# Tuning a nanobody against a Corynebacterium Wbl protein

The surface this nanobody covers is a patchwork of loops, helical segments and a short strand, where charged side chains lie among aromatic rings, prolines and glycines. It belongs to a 4Fe-4S Wbl-type domain-containing protein from Corynebacterium. The nanobody meets it with its three binding loops, CDR1, CDR2 and CDR3, and with part of its framework.

Target sequence: MTWAARARCGGDPRPWDLDTYRTRGDAETACRLVCRGCPVIADCATDAADAGDAYVIRAGVCLWPGTAAGRQRPEDTRRLHSIAHQHRQDT

Starting nanobody: EVQLVESGGGLVQAGGSLRLSCAASGSPFPDKPSRWYRQAPGKQRELVASIKKRGTTIYVDSVKGRFTISRDNAENTLYLQMNSLKPEDTAVYYCWDKNFFFFGSSYWGQGTQVTVSS

This is the structural model for those sequences.
Amino acid sequence: MTWAARARCGGDPRPWDLDTYRTRGDAETACRLVCRGCPVIADCATDAADAGDAYVIRAGVCLWPGTAAGRQRPEDTRRLHSIAHQHRQDT
Amino acid sequence: EVQLVESGGGLVQAGGSLRLSCAASGSPFPDKPSRWYRQAPGKQRELVASIKKRGTTIYVDSVKGRFTISRDNAENTLYLQMNSLKPEDTAVYYCWDKNFFFFGSSYWGQGTQVTVSS
């Protein structure tokens, strides 16, 4: 919660909702861009992995759910943890 | 103070039907609730269905043909019609609104319990 007050996405949430984009290509472009400069990427990535978020953008990752079940994919969970390690000094 | 309130859950026999409802309280966001997620005991929360602003719907494979997501006219009420229920649909069901998904694992509401007996 405390880290969330400093996140870039605290205003208009639409860019982080994957339904905003008409194509996967547009969504993937957004995922590379919308979290640039966010001071709390490590906290965000950790929280997203712990929560099992799906169908949203977190920490620069497009969290597309698996097709059979709507869960966060294991490769995305691993990527979120890697991002958190890479950005440990963001706080 | 804004919160999402889910309702309509209960105990039903396999093959039965339920209709879930979700509304945002304390907020004037007329097109905001747009998704249902669910979490079964011991499992990770999963997407069930999403409805885009233009009305296009997305369903996970396990519920396609059985569940229908919808919104009422210009109202802030989101529905999930669940037919042909199976024991594996047993879970707490949560609605989702992009304006309340401020990035903390604790945002989710209490949800509504759906229990499907065989």

All structures and effects described here come from computation, and none from experiment. Each round modifies the best design so far, called the reference, and is compared with it. Substitutions are always in the binder, and residues are numbered sequentially along each chain, not by an antibody scheme.

Round 1. The CDR2 substitution p.Lys52Ser makes the nanobody far less likely to bind, by the model. Lys52 rests against the target's Asp19, placing a long, positive side chain beside an acid. With serine, no reliable binding pose emerges, possibly because it has neither the reach nor the charge. The starting design remains the reference.

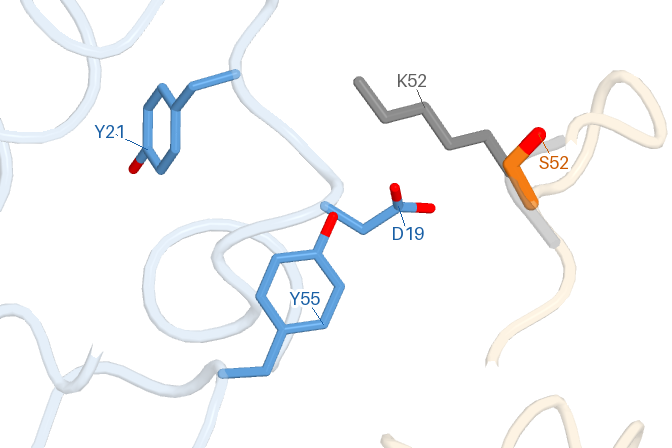
Binder p.Lys52Ser near target Asp19, Tyr21 and Tyr55, with the old side chain in gray, the new one in orange and target residues in blue. In every panel, a dashed line is a polar contact in that particular model; the text follows the consensus of the predictions, so the two can differ.

Round 2. With p.Lys98Ile in CDR3, predicted affinity is about the same. Isoleucine lies against target Pro13, Arg14 and Asp17 just as lysine does, which suggests that a hydrocarbon chain is enough here in this design. Binder Leu47 and Phe101 pick up extra packing to no clear benefit, and lysine stays.

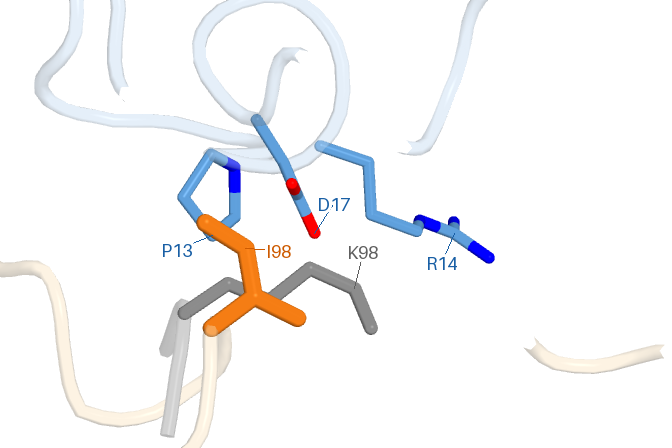
Binder p.Lys98Ile beside target Pro13, Arg14 and Asp17.

Round 3. The predicted effect of p.Trp96Tyr, at the base of CDR3, is strongly negative. Tryptophan spans target Asp17 and Val56, whereas the tyrosine variant cannot be placed on the target with confidence. Tyrosine is aromatic too, but its smaller ring may not fill the same space. Trp96 is kept.

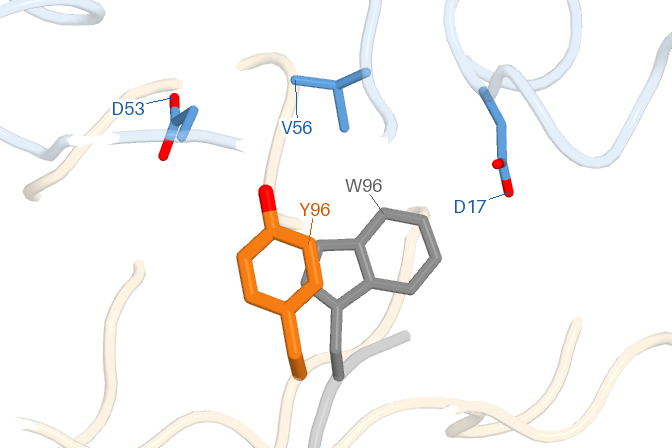
Binder p.Trp96Tyr with target Asp17, Asp53 and Val56.

Round 4. In CDR1, p.Arg35Met gives much lower predicted affinity. Arg35 forms salt bridges with target Asp17 and Asp19, and both packs against target Tyr55 and hydrogen-bonds to its backbone. Methionine is long and flexible but cannot supply these polar interactions, a likely reason why the variant finds no convincing pose. The reference is unchanged.

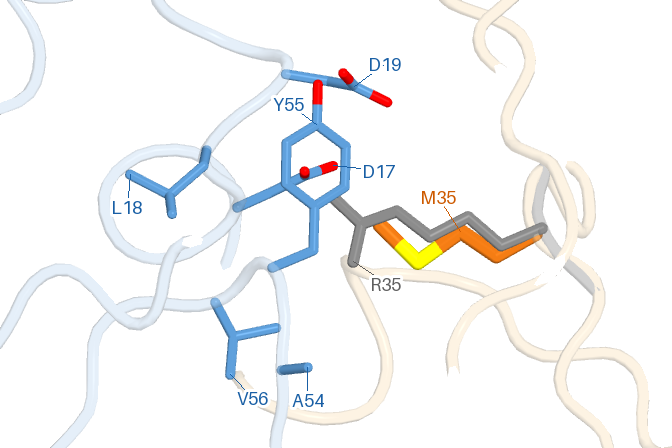
Binder p.Arg35Met, laid onto the earlier design's pose, with target Asp17, Asp19 and Tyr55.

Round 5. The CDR3 substitution p.Phe102Ile has a neutral predicted effect. Phenylalanine touches target Gly10, and the branched isoleucine also reaches Cys9 and Pro13 in the same loop. Elsewhere, binder Gln44 and Phe101 gain packing while Asp61 loses some. These shifts bring no net advantage, so the substitution is not carried forward.

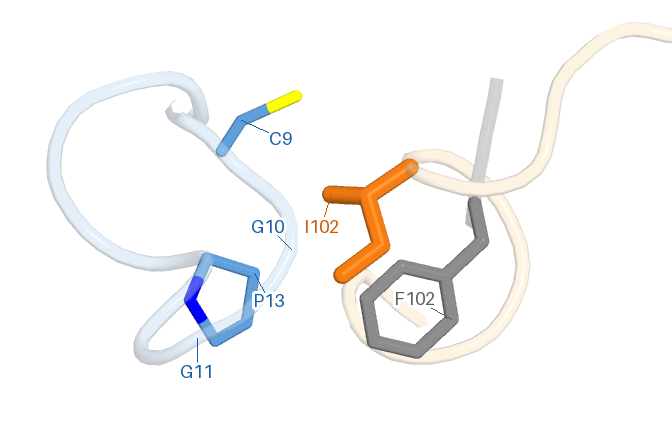
Binder p.Phe102Ile alongside target Cys9, Gly10, Gly11 and Pro13.

Round 6. With p.Arg35Lys in CDR1, the design is far less likely to bind, by the model. Lysine keeps the positive charge that faces target Asp17 and Asp19, yet no dependable complex results. Arginine's flat guanidinium group can donate hydrogen bonds across a wider span than lysine's amine, and that geometry appears to matter. Arg35 stays.

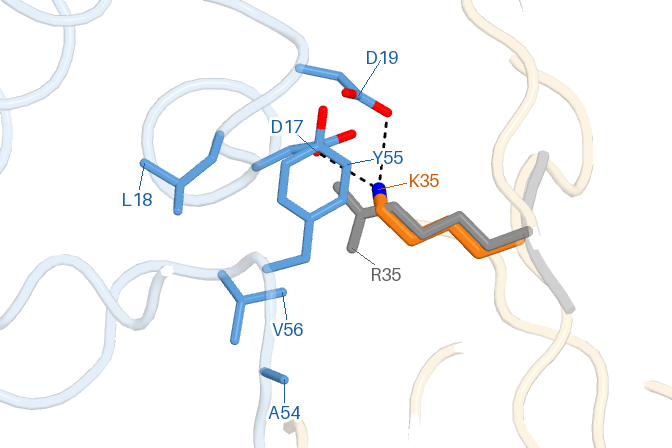
Binder p.Arg35Lys with target Asp17, Asp19 and Tyr55.

Round 7. At the same position, p.Arg35Val lowers predicted affinity sharply. Valine is short, branched and nonpolar, with no means of reproducing arginine's links to the target's aspartates or to the backbone of its Tyr55. The variant's placement is uncertain, and it is set aside.

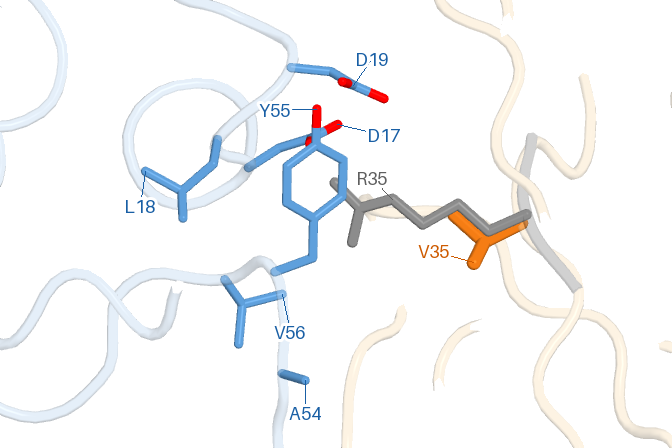
Binder p.Arg35Val, superimposed on the earlier design's pose, near target Asp17, Asp19 and Tyr55.

Round 8. Together, p.Ser50Asn in CDR2 and p.Ser105Gln in CDR3 leave predicted affinity essentially unchanged. Asn50 preserves serine's hydrogen bond to target Asp19 and its contact with Tyr55. Gln105 gives up hydrogen bonding to target Asp47 and leans on Trp3 instead. Each change may be harmless, or their effects may cancel. Neither is adopted.

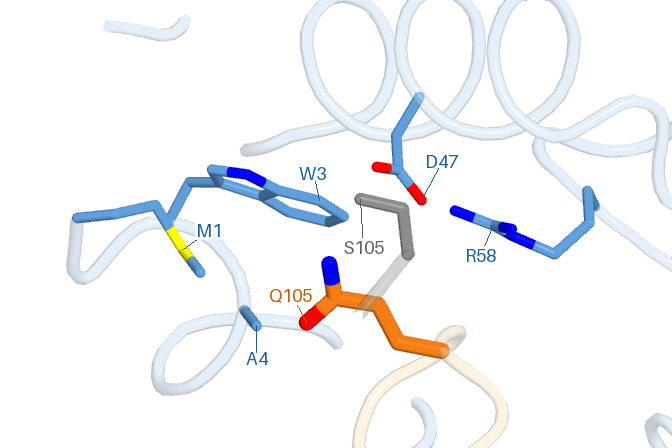
Binder p.Ser105Gln, with the old binder laid onto the new pose, near target Trp3, Asp47 and Arg58.

Round 9. After p.Asn99Leu in CDR3, the nanobody is about as likely to bind as before, by the model. Both side chains only graze target Pro13, so the more hydrophobic leucine probably has little surface to bury itself against. The reference keeps asparagine.

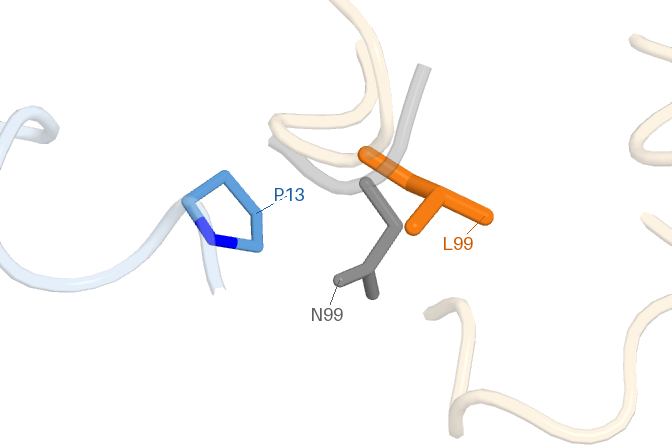
Binder p.Asn99Leu near target Pro13.

Round 10. The CDR1 substitution p.Arg35Asp has a large negative predicted effect. It removes arginine's salt bridges and would set a negative charge opposite target Asp17 and Asp19. No trustworthy pose is found. Repulsion may contribute, but methionine, lysine and valine also fare badly, so the simplest explanation is the loss of arginine itself. The starting design is still the reference.

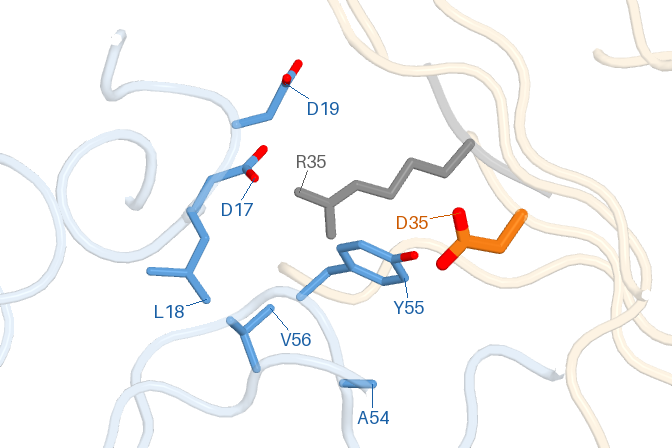
Binder p.Arg35Asp with target Asp17, Asp19 and Tyr55.

Round 11. With p.Gly104Asn in CDR3, predicted affinity is higher. Glycine only brushes target Trp3 and Asp47, and asparagine makes no lasting target contact, so direct contacts do not explain the gain. Its neighbours do change: binder Phe102 now meets target Trp16, and binder Phe103 meets target Gly10. Replacing a flexible glycine may favor a different loop shape. This design becomes the reference.

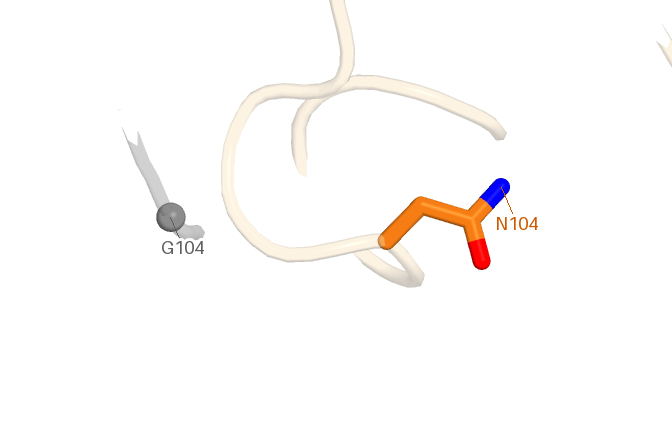
Binder p.Gly104Asn, with the old binder laid onto the new pose and no target residue close enough to draw.

Round 12. In CDR2, p.Ser50Asp makes binding much less likely, by the model. Serine hydrogen-bonds to target Asp19, while aspartate, although it touches target Tyr55, brings a like charge up to that acid. Binder Trp96 also loses its contact with target Asp17. Since the similarly sized asparagine is tolerated in round 8, charge repulsion is the probable cause. Ser50 is retained.

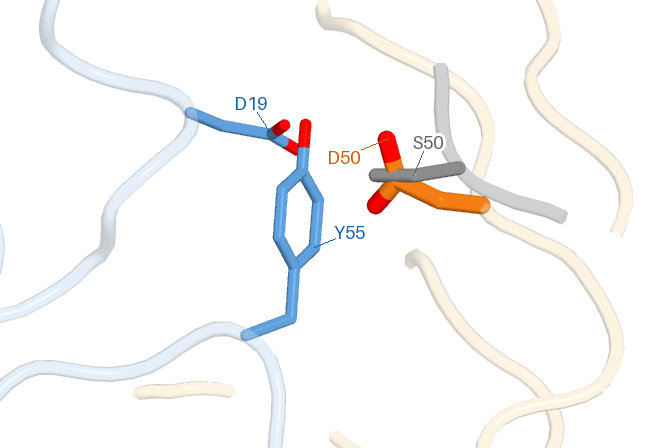
Binder p.Ser50Asp beside target Asp19 and Tyr55.

Round 13. The CDR3 pair p.Lys98Thr and p.Phe102Ile has a strongly negative predicted effect. In the current reference, Lys98 forms a salt bridge with target Asp17 on top of its packing, and Phe102 nestles among target Cys9, Pro13, Trp16 and Val56. The variant has no well-defined pose and is dropped. Threonine may be too short, or the phenylalanine may matter more than in round 5 now that its contacts differ. This pairing cannot separate the two explanations.

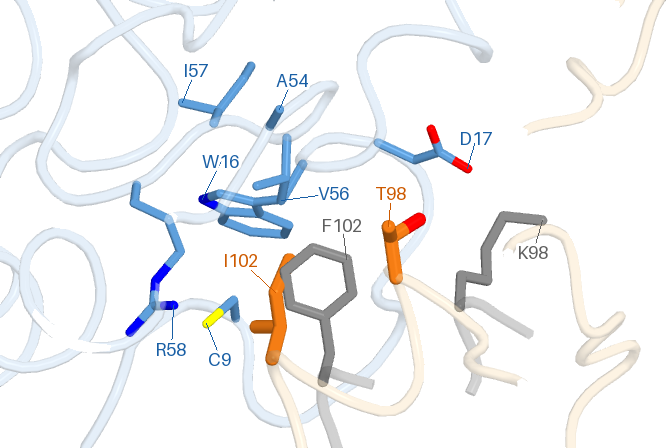
Binder p.Lys98Thr and p.Phe102Ile with target Cys9, Trp16, Asp17 and Val56.

Round 14. Combining p.Phe101Tyr and p.Phe103Asn in CDR3 raises predicted affinity. Tyr101 keeps the ring's contacts with target Asp53 and Val56 and adds hydrogen bonds to Asp53 and Arg58. Phe103 lies over target Gly10 and Gly11, whereas Asn103 stays against Gly10 and hydrogen-bonds to the Gly11 backbone, which has no side chain to shield it. Binder Asn99 also settles against target Pro13. Both substitutions enter the reference, though this round alone cannot apportion the credit.

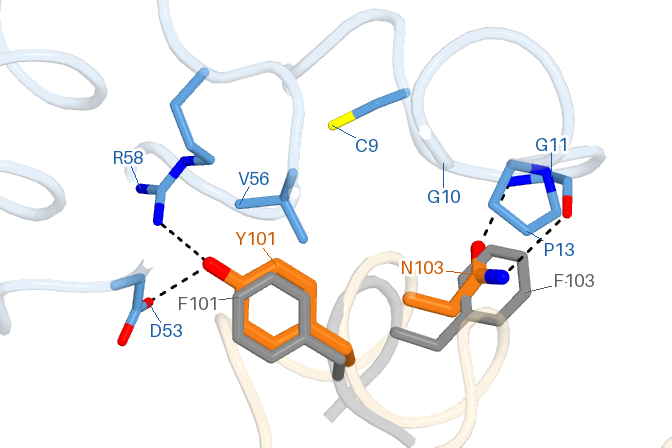
Binder p.Phe101Tyr and p.Phe103Asn with target Gly10, Gly11, Asp53, Val56 and Arg58.

Round 15. The CDR2 substitution p.Arg54Gln makes no appreciable difference to predicted affinity. Arg54 sits near the target's Arg22, and glutamine removes this pairing of positive charges without forming a stable contact of its own. The repulsion is presumably weak, perhaps because such flexible side chains can turn away from each other. Arg54 remains.

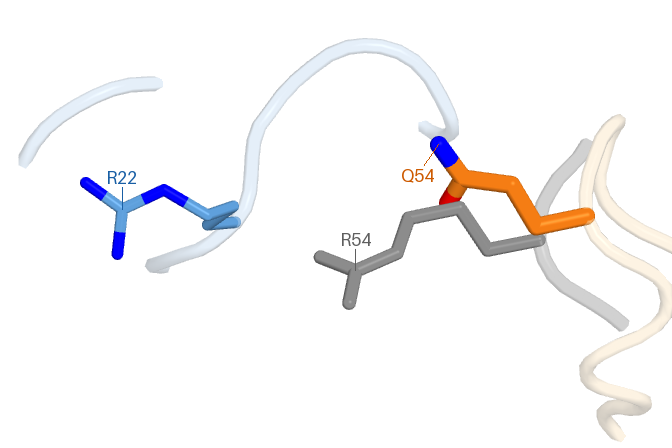
Binder p.Arg54Gln near target Arg22.

Round 16. With p.Tyr101Phe, which restores the original CDR3 residue, the design is more likely to bind, by the model. The ring still rests on target Asp53 and Val56, but the hydrogen bonds to Asp53 and Arg58 disappear, so the contacts do not account for the improvement. Those bonds may not repay the cost of stripping water from the hydroxyl. This new reference differs from the round 11 design only by p.Phe103Asn, which identifies that substitution as the helpful part of round 14.

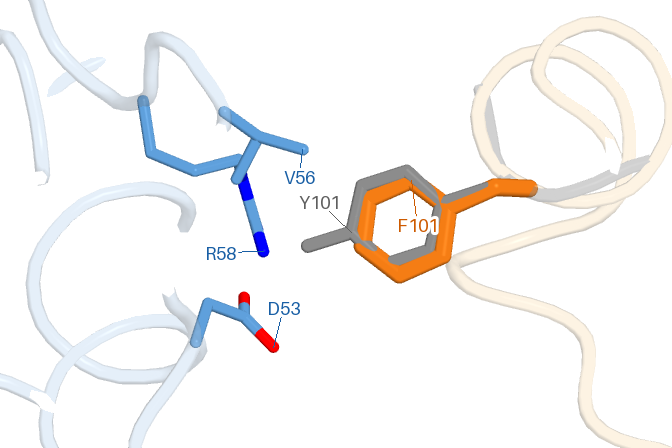
Binder p.Tyr101Phe with target Asp53, Val56 and Arg58.

Round 17. Toward the end of CDR3, p.Ser106Tyr has a positive predicted effect. Serine scarcely reaches target Asp47 and Arg58, while tyrosine lies against Trp3, Ala4, Cys9 and Arg58. Its broad ring plausibly suits this largely nonpolar patch, covering surface that a small side chain leaves open. Tyr106 joins the reference.

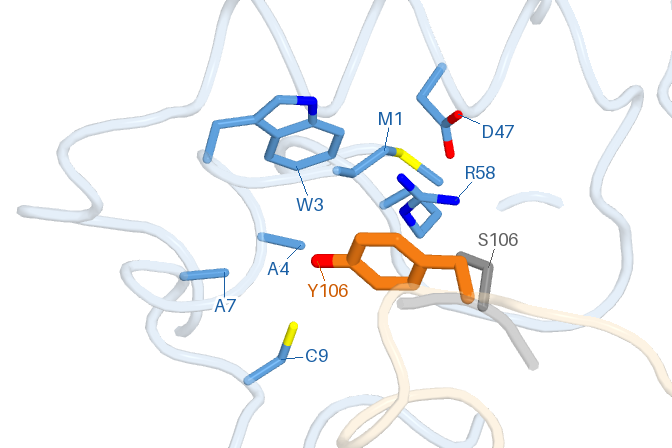
Binder p.Ser106Tyr with target Trp3, Ala4, Cys9 and Arg58.

Round 18. With p.Phe101Leu and p.Ser105Ile together in CDR3, predicted affinity is much lower. Binder residue 101 trades target Val56 for Trp16, and residue 105 leaves target Met1 to skim Trp3, Ala4 and Arg58. The binder's Asn99, Phe102 and Asn103 also lose packing against target Pro13, Val56 and Gly10, respectively. The whole loop seems to sit less well, though neither substitution can be blamed alone. Both are discarded.

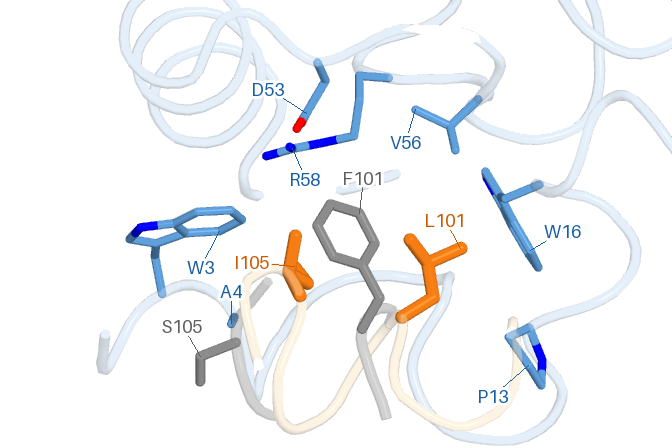
Binder p.Phe101Leu and p.Ser105Ile with target Trp3, Trp16, Val56 and Arg58.

Round 19. The predicted effect of p.Ser50Arg in CDR2 is neutral. In place of serine's hydrogen bond, arginine makes a salt bridge with target Asp19, hydrogen-bonds to target Tyr55 and packs against both. Binder Ile58, however, loses its own contact with Tyr55. That loss, or the cost of immobilizing a long side chain, may offset the new interactions. The reference keeps serine.

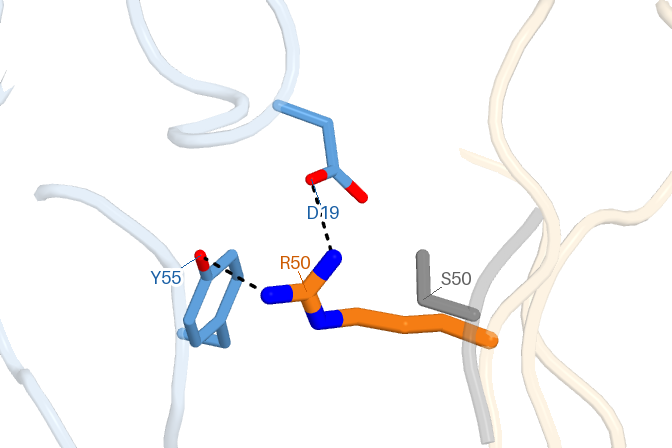
Binder p.Ser50Arg beside target Asp19 and Tyr55.

The best design overall is the one from round 17, carrying p.Phe103Asn, p.Gly104Asn and p.Ser106Tyr, all in CDR3. Its predicted affinity is far higher than that of the starting nanobody, and its interface is modelled with confidence.

Final nanobody: EVQLVESGGGLVQAGGSLRLSCAASGSPFPDKPSRWYRQAPGKQRELVASIKKRGTTIYVDSVKGRFTISRDNAENTLYLQMNSLKPEDTAVYYCWDKNFFFNNSYYWGQGTQVTVSS

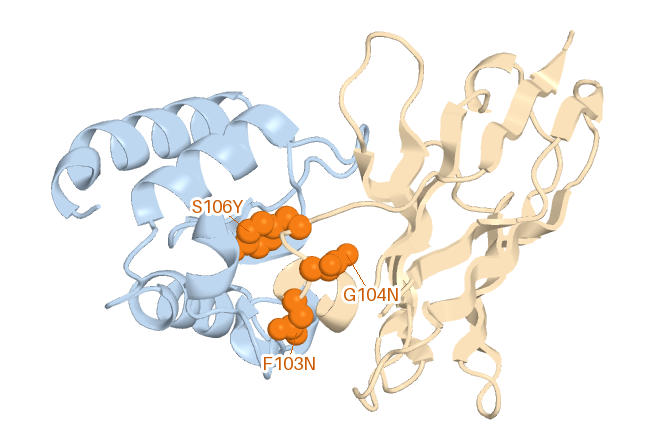
The whole final complex, with the target in pale blue, the binder in pale orange and the side chains that differ from the start as orange spheres.

Against this target, the predictions favor a binder that complements the acidic pair Asp17 and Asp19. Binder position 35 calls for arginine, which even lysine does not replace. Around it, the binder does best keeping the large ring of Trp96 and the long, positive Lys52. Position 50 accepts serine, asparagine or arginine, all hydrogen-bond donors. Framework residues such as Tyr37, Glu46 and Leu47 also touch the target, but their importance is untested.

In CDR3, the predictions favor phenylalanine over tyrosine at 101 against target Val56, asparagine at 103 by the target's Gly10 and Gly11, asparagine over glycine at 104, and tyrosine at 106 on the patch around target Trp3. They argue against an acid at binder position 35 or 50, smaller side chains at 52 or 96, and the paired replacements tried at 98 and 102 and at 101 and 105. An added hydrogen bond or salt bridge is not enough by itself to raise predicted affinity, so each is best judged along with what happens to the packing around it.